Designing a nanobody against acylphosphatase

The target is an acylphosphatase from the Parcubacteria group: MKNIVRIRIRITGRVQGVGFRYFVRDAARKYYIKGLVKNNSDGSLEIDAESTRTNILSFIEEIKRGPAFSKVDQCETAVQEKTKGYSAFRVE

The starting nanobody, numbered sequentially like the target: DVQLVESGGGSVQAGGSLRLSCAASGRTSGIKANAWFRQAPGKEREFVVAIVLSSGKISYADSVKGRFTISVDNAKDTVYLQMNSLKPEDTAVYYCAAKAYVVRTGEDKIYWGLGTQVTVSS

Backbone model:
Amino acid sequence: MKNIVRIRIRITGRVQGVGFRYFVRDAARKYYIKGLVKNNSDGSLEIDAESTRTNILSFIEEIKRGPAFSKVDQCETAVQEKTKGYSAFRVE
Amino acid sequence: DVQLVESGGGSVQAGGSLRLSCAASGRTSGIKANAWFRQAPGKEREFVVAIVLSSGKISYADSVKGRFTISVDNAKDTVYLQMNSLKPEDTAVYYCAAKAYVVRTGEDKIYWGLGTQVTVSS
Repeated sequence: MKNIVRIRIRITGRVQGVGFRYFVRDAARKYYIKGLVKNNSDGSLEIDAESTRTNILSFIEEIKRGPAFSKVDQCETAVQEKTKGYSAFRVE
Repeated sequence: DVQLVESGGGSVQAGGSLRLSCAASGRTSGIKANAWFRQAPGKEREFVVAIVLSSGKISYADSVKGRFTISVDNAKDTVYLQMNSLKPEDTAVYYCAAKAYVVRTGEDKIYWGLGTQVTVSS
């Protein structure tokens, strides 16, 4: 059994229109994260991430810093009971 | 305080190229990152590309990757955007931006240029 966990992350602040989704994709590649990132209609960013716990913790620390032109106000996380089995990381 | 002035915009036919310049003046020594954004009529401003000066890391929007190239001339405090293989959907006002540390406040501030129009006809 692999140590893969799934976590949902919601980021609020000045986080849309600043290249954040591309920043997240680059971080996901760096830390071996599968999943997706999308803009929510309320101005927040939604990430669904699967990897080992260690990789996810490093990923979260990086996305909390954000790209140079962003401002992260809150970063909410929720561990999910079931994985989806993502094979890549997608920007939606 | 930092002032940014874009130039090099204009009209081209699809498939053409343009090179935008962004000259920075004022207290430019505190600049940490440069970026280009664009805004088409009736749409929100969107990210195009950014470079972090300390690391040289560049991030492109997917829609421009492989076609656009950012570069920086530190000696001239000037940032460039080389735009190749232009498409009608690239039509927008292009803004340069700089993130700079402000010693007086101890915080980073984002400075924006006034924009330069790029029009790509089919």

All structures and outcomes here come from computational prediction rather than measurement, and real binding may differ.

1. Problem: How does A35V+K57R+I110Q in the nanobody change binding to the target? Solution: It is predicted to leave binding as is. Binder positions 35 and 110 still pack against target F69, where binder W112 gains contact and A33 loses it. Binder R57 trades the salt bridge with target D26 for one with E62, but sits near the like-charged K30. These exchanges may cancel out. The starting design remains the current lead.

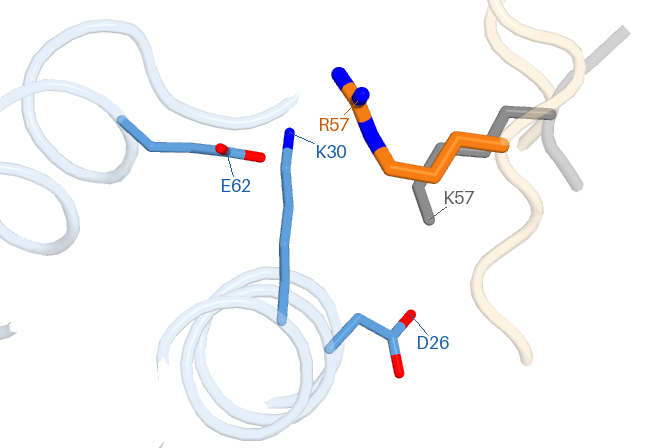
K57R with target D26, K30 and E62, showing the old side chain in gray, the new one in orange and target residues in blue. In every panel, a dashed line is a polar contact in that particular model; the text follows the consensus of the predictions, so the two can differ.

2. Problem: If I introduce N34L+V103I, does binding go down? Solution: No, it is predicted to hold steady. Binder position 34 in CDR1 only grazes target F69 before and after, and 103 in CDR3 has no stable target contact, so the added hydrophobicity probably goes unused. Neither mutation is kept.

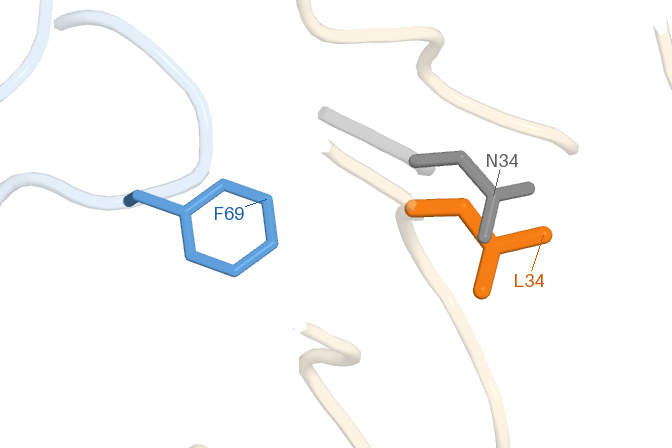
N34L with target F69.

3. Problem: Predict the outcome of A33F+A97L on complex formation. Solution: Complex formation is predicted to be strongly disfavored, and the variant is dropped. Both binder alanines, in CDR1 and CDR3, pack against target F69 in the current lead. Enlarging them together may crowd out that ring, though the variant has no reliable pose to confirm this.

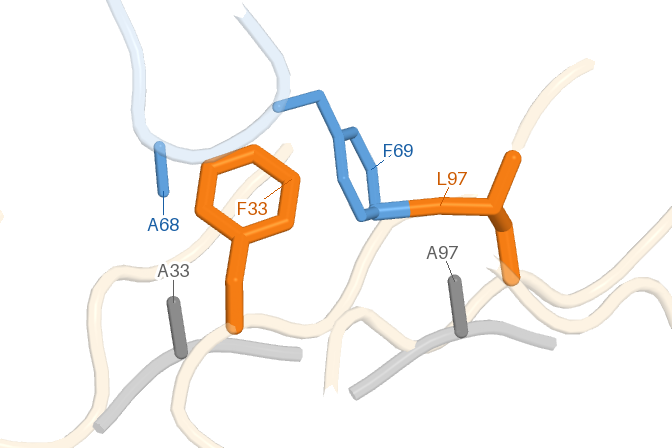
A33F and A97L with target A68 and F69.

4. Problem: Would A97F+A98M be a gain or a loss for binding? Solution: A large predicted loss, so neither is kept. Binder A97 lies against target F69, while A98 only brushes it. A phenylalanine at 97 might occupy the space the target's ring needs, but the variant's placement is too uncertain to tell.

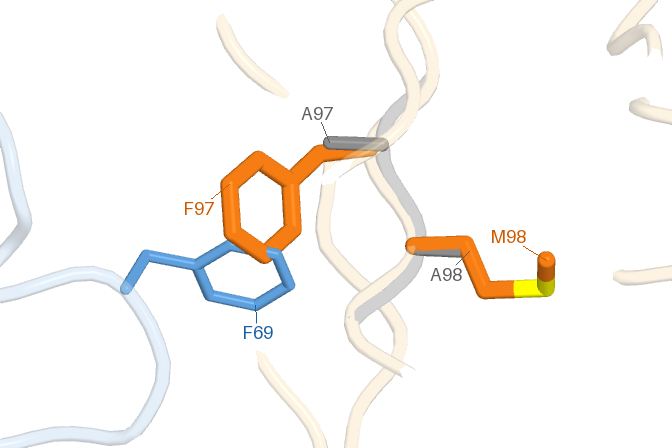
A97F and A98M with target F69, the variant overlaid on the earlier design's pose.

5. Problem: Explain briefly how N34D+A97P changes binding. Solution: It is expected to erode binding, and the current lead stands. No dependable pose emerges. Aspartate brings a charge to binder position 34, on the fringe of target F69, while proline removes a backbone NH at 97, which packed on that ring. Either could disturb the local fold.

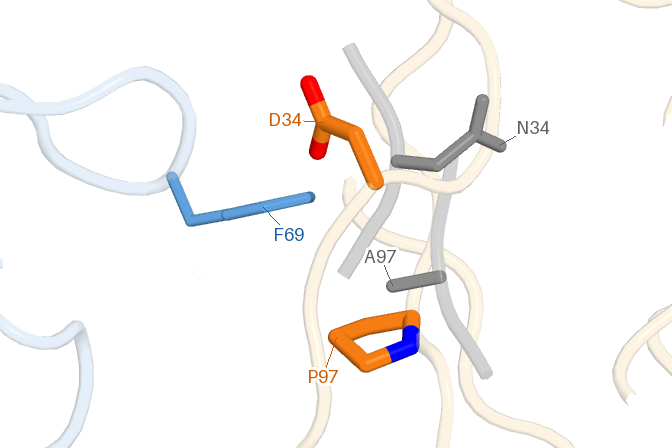
A97P and N34D with target F69.

6. Problem: So if I introduce A35G+K109R, does binding go down? Solution: No, it is predicted to go up, and this variant becomes the current lead. Without its methyl group, binder position 35 in CDR1 goes from packing on target F69 to skimming it. Position 109 in CDR3 has no lasting target contact either way. The contacts do not explain the gain, and neither mutation can be credited alone.

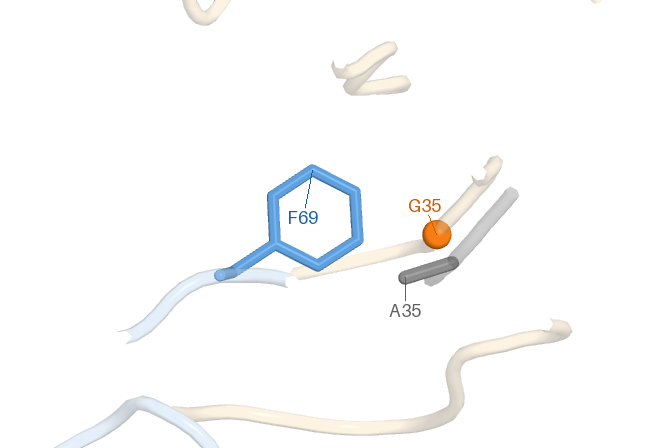
A35G with target F69.

7. Problem: What does A98P+K99R+I110V do to complex formation? Solution: It is predicted to disfavor it heavily, and the variant is set aside. In the current lead, binder K99 hydrogen-bonds to the backbone of target A68 and, like binder I110, packs against target F69. Even conservative swaps there, combined with a proline at peripheral 98, may distort CDR3, though no trustworthy pose shows how.

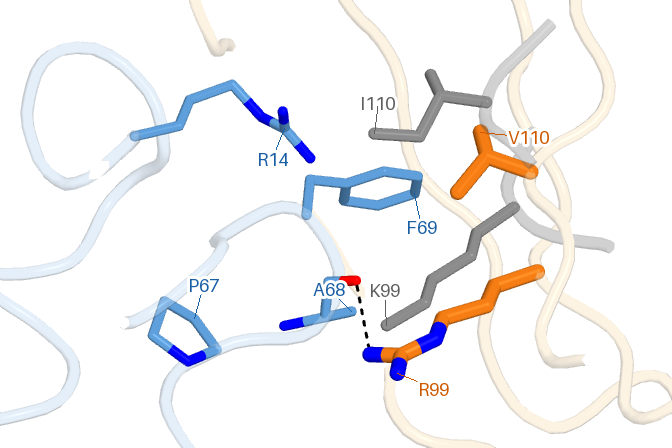
K99R and I110V with target R14, P67, A68 and F69.

8. Problem: Would N34P+A50L+I110Q be a gain or a loss? Solution: A large modelled loss, with no convincing pose, so the current lead stays. Binder A50 in CDR2 and I110 both packed on target F69, while N34 hardly reached it. Since variant 1 tolerated Q110, the likelier causes are bulk at 50 or proline's constraint on the backbone at 34.

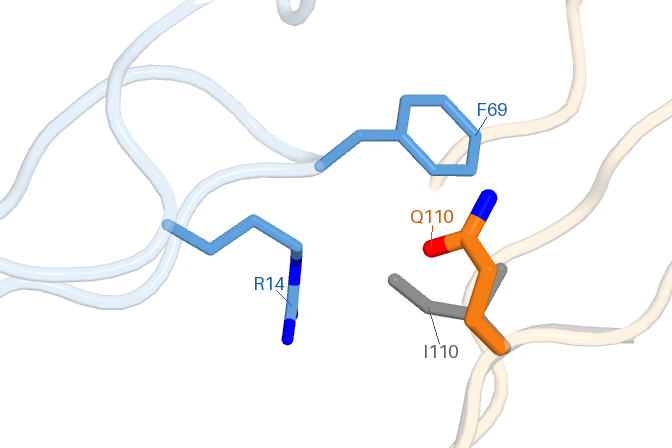
I110Q with target R14 and F69, the variant overlaid on the earlier design's pose.

9. Problem: How does A33V+G35K change binding? Solution: It is predicted to erode binding severely, and is discarded. Binder A33 packs on target F69, with G35 just at the ring's edge. A branched valine and a long, charged lysine plausibly suit this hydrophobic pocket poorly, but the variant cannot be placed with confidence.

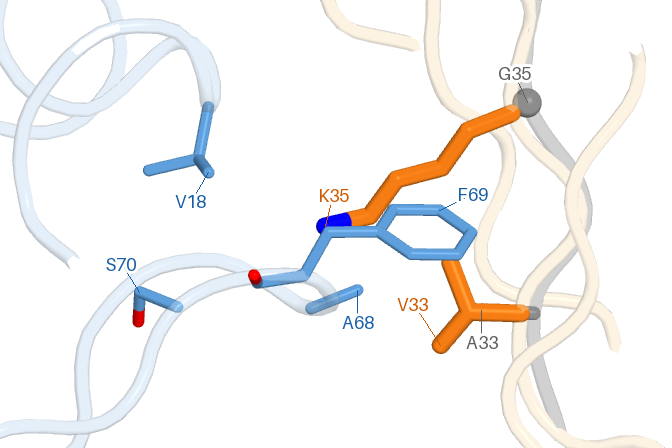
A33V and G35K with target V18, A68, F69 and S70, the variant overlaid on the earlier design's pose.

10. Problem: If I introduce V52T+A98M+K99F, does binding go down? Solution: Yes, it is predicted to drop, so nothing carries forward. Binder positions 52 and 98 stay marginal to target A68 and F69, respectively. Binder F99 still packs on F69, but its side chain cannot donate a hydrogen bond, and the one to A68 disappears. So does binder K57's salt bridge with target D26. Both polar losses may contribute.

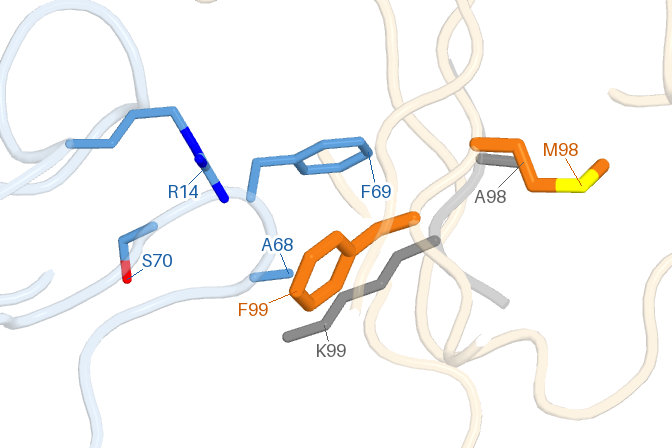
K99F and A98M with target R14, A68, F69 and S70.

11. Problem: Predict the outcome of A97L+A98L on complex formation. Solution: Complex formation is predicted to be disfavored, and the current lead is unchanged. Binder L97 still packs on target F69, L98 remains peripheral, and binder F37 even gains contact with target V18. The contacts give no clear cause, though leucine may fit beside the ring less comfortably than alanine.

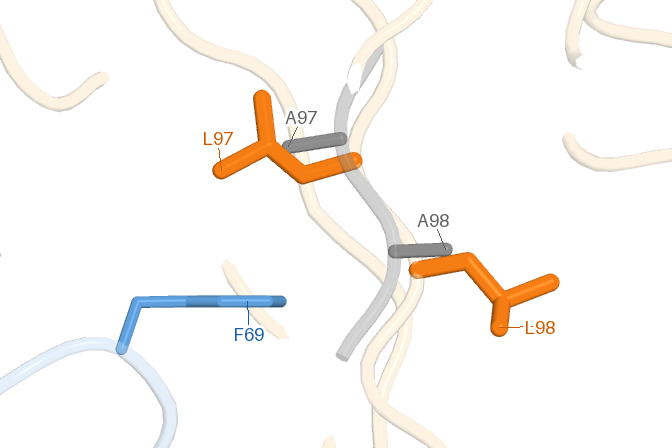
A97L and A98L with target F69.

12. Problem: Is S59D+K99P+I110P a gain or a loss for binding? Solution: A large predicted loss, without a credible pose, and it is not kept. Proline cannot supply binder K99's hydrogen bond to target A68, and prolines at both 99 and 110 could reshape the CDR3 surface holding target F69. Aspartate at binder position 59 might also repel nearby target D26.

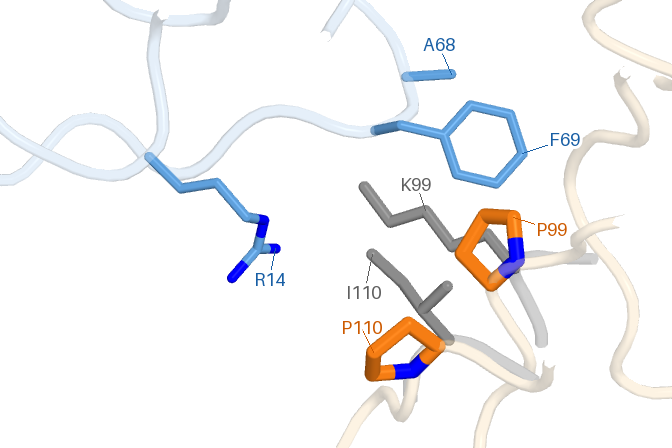
K99P and I110P with target R14, A68 and F69, the variant overlaid on the earlier design's pose.

13. Problem: Explain briefly how S59L+A98F+Y101L changes binding. Solution: It is predicted to boost binding greatly, making this the current lead. In CDR2, binder S59 only grazed target D26, whereas L59 packs against Y22 and F23 on the target's helix. Covering those aromatic rings with a hydrophobic side chain is a plausible source of the gain. Binder F98 only brushes target F69 and L101 makes no stable contact, but either may help indirectly.

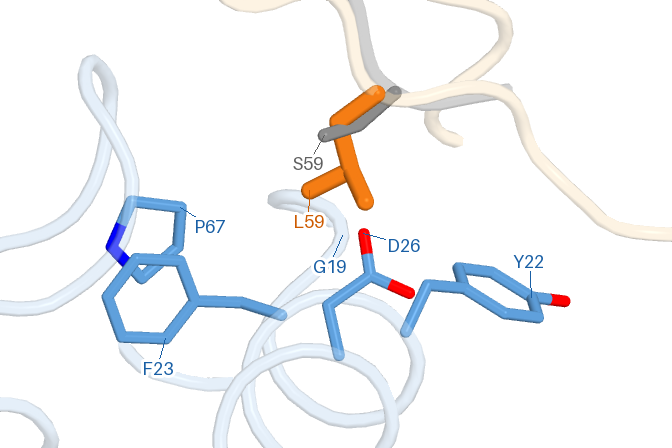
S59L with target G19, Y22, F23, D26 and P67.

14. Problem: So if I introduce G35N+F98I+I110T, does binding go down? Solution: Yes, it is predicted to fall steeply, and the current lead stays. Binder N35, T110 and W112 pack on target F69, and I98 remains marginal, but A33 and A50 lose the ring. Binder K99 adds packing on target A68, while L59 slips from target Y22 toward D26. A more polar pocket may seat F69 differently and shift the whole interface.

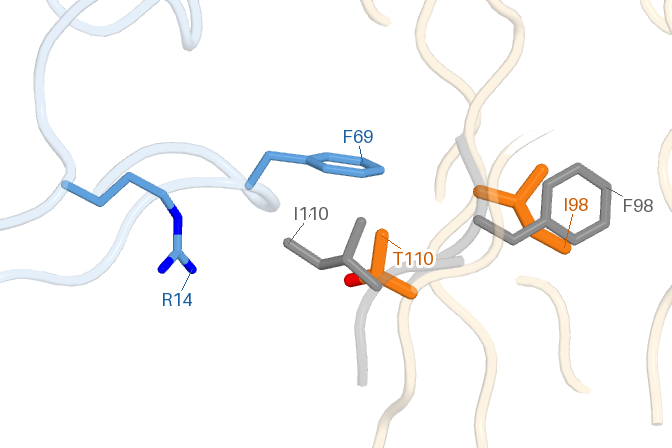
I110T and F98I with target R14 and F69.

15. Problem: What does G35A+L59S+F98A do to complex formation? Solution: It is predicted to disfavor it strongly, so these reversions are not kept. Binder S59 gives up the packing on target Y22 and F23. Binder A35 regains target F69 as F37 loses it, and 98 stays peripheral. The retained L101 and R109 appear insufficient alone, which points to G35, L59, F98 or some combination.

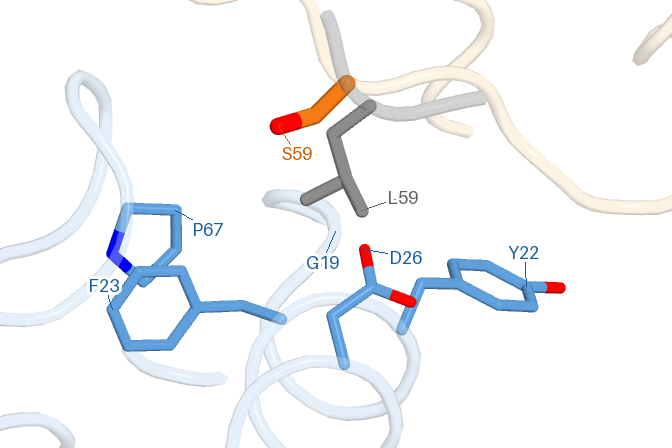
L59S with target G19, Y22, F23, D26 and P67.

16. Problem: Would L59I+F98Y be a gain or a loss? Solution: Neither one, by prediction, and the current lead is retained. Binder I59 packs on target Y22 and F23 as leucine does, suggesting that hydrophobic bulk matters more here than exact branching. Binder Y98, like F98, scarcely meets target F69.

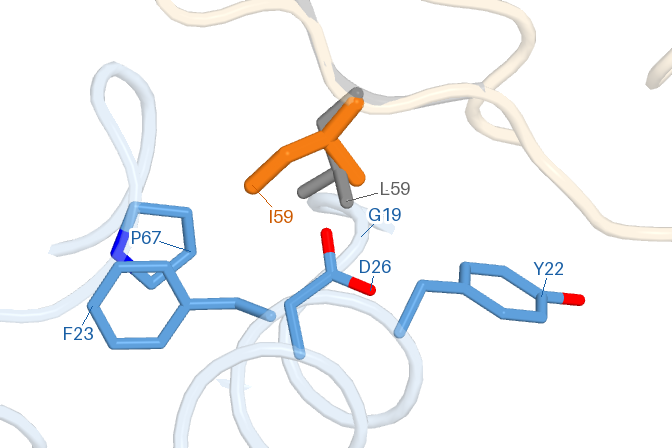
L59I with target G19, Y22, F23, D26 and P67.

17. Problem: How does N34I+A50V+K99I change binding? Solution: It is expected to erode binding sharply, and the variant is dropped. Binder position 34 is marginal, but valine at 50 adds bulk against target F69, and isoleucine at 99 cannot replace lysine's hydrogen bond to target A68. With no reliable pose, these remain possible causes only.

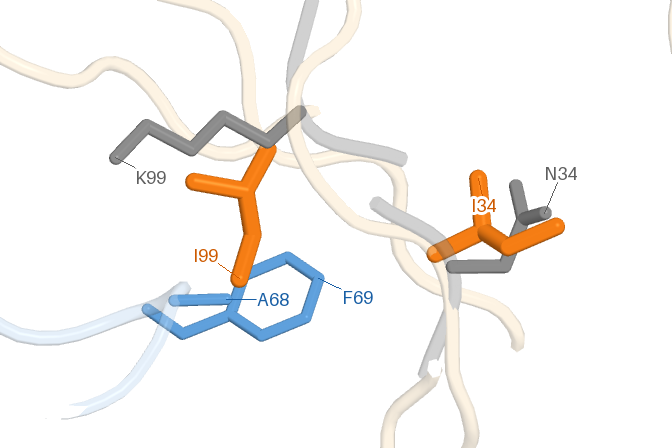
K99I and N34I with target A68 and F69, the variant overlaid on the earlier design's pose.

The best design overall is variant 13, carrying A35G+S59L+A98F+Y101L+K109R. It is predicted to bind far better than the start, with moderate confidence in its interface. Its sequence is: DVQLVESGGGSVQAGGSLRLSCAASGRTSGIKANGWFRQAPGKEREFVVAIVLSSGKILYADSVKGRFTISVDNAKDTVYLQMNSLKPEDTAVYYCAFKALVVRTGEDRIYWGLGTQVTVSS

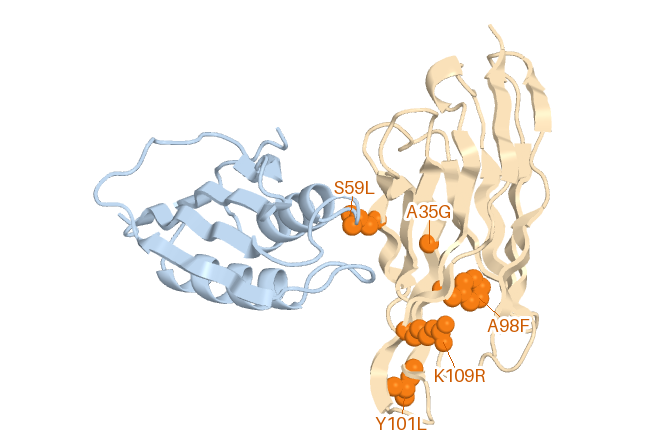
The final complex, with the target in pale blue, the binder in pale orange and side chains that differ from the start as orange spheres.

The predictions favor a binder that cradles target F69 with small side chains at A33, A50 and A97, larger hydrophobic ones at F37 and I110, and K99, which also hydrogen-bonds to the backbone of target A68. Glycine at binder position 35 and an aromatic residue at 98 accompany the best results, though neither is tested alone.

On the target's helix, the predictions favor leucine or isoleucine at binder position 59, against Y22 and F23. Binder framework residues F47, A61 and D62 also pack on Y22, with F47 reaching target V18 and G19, and D62 forming a salt bridge with target R25. Binder K65 remains near the like-charged target R25 and R29, with untested effect.

The changes to avoid, judging from combined mutations, are enlarging binder positions 33, 50 or 97, replacing K99, putting lysine or asparagine at 35, and placing proline around the pocket for target F69.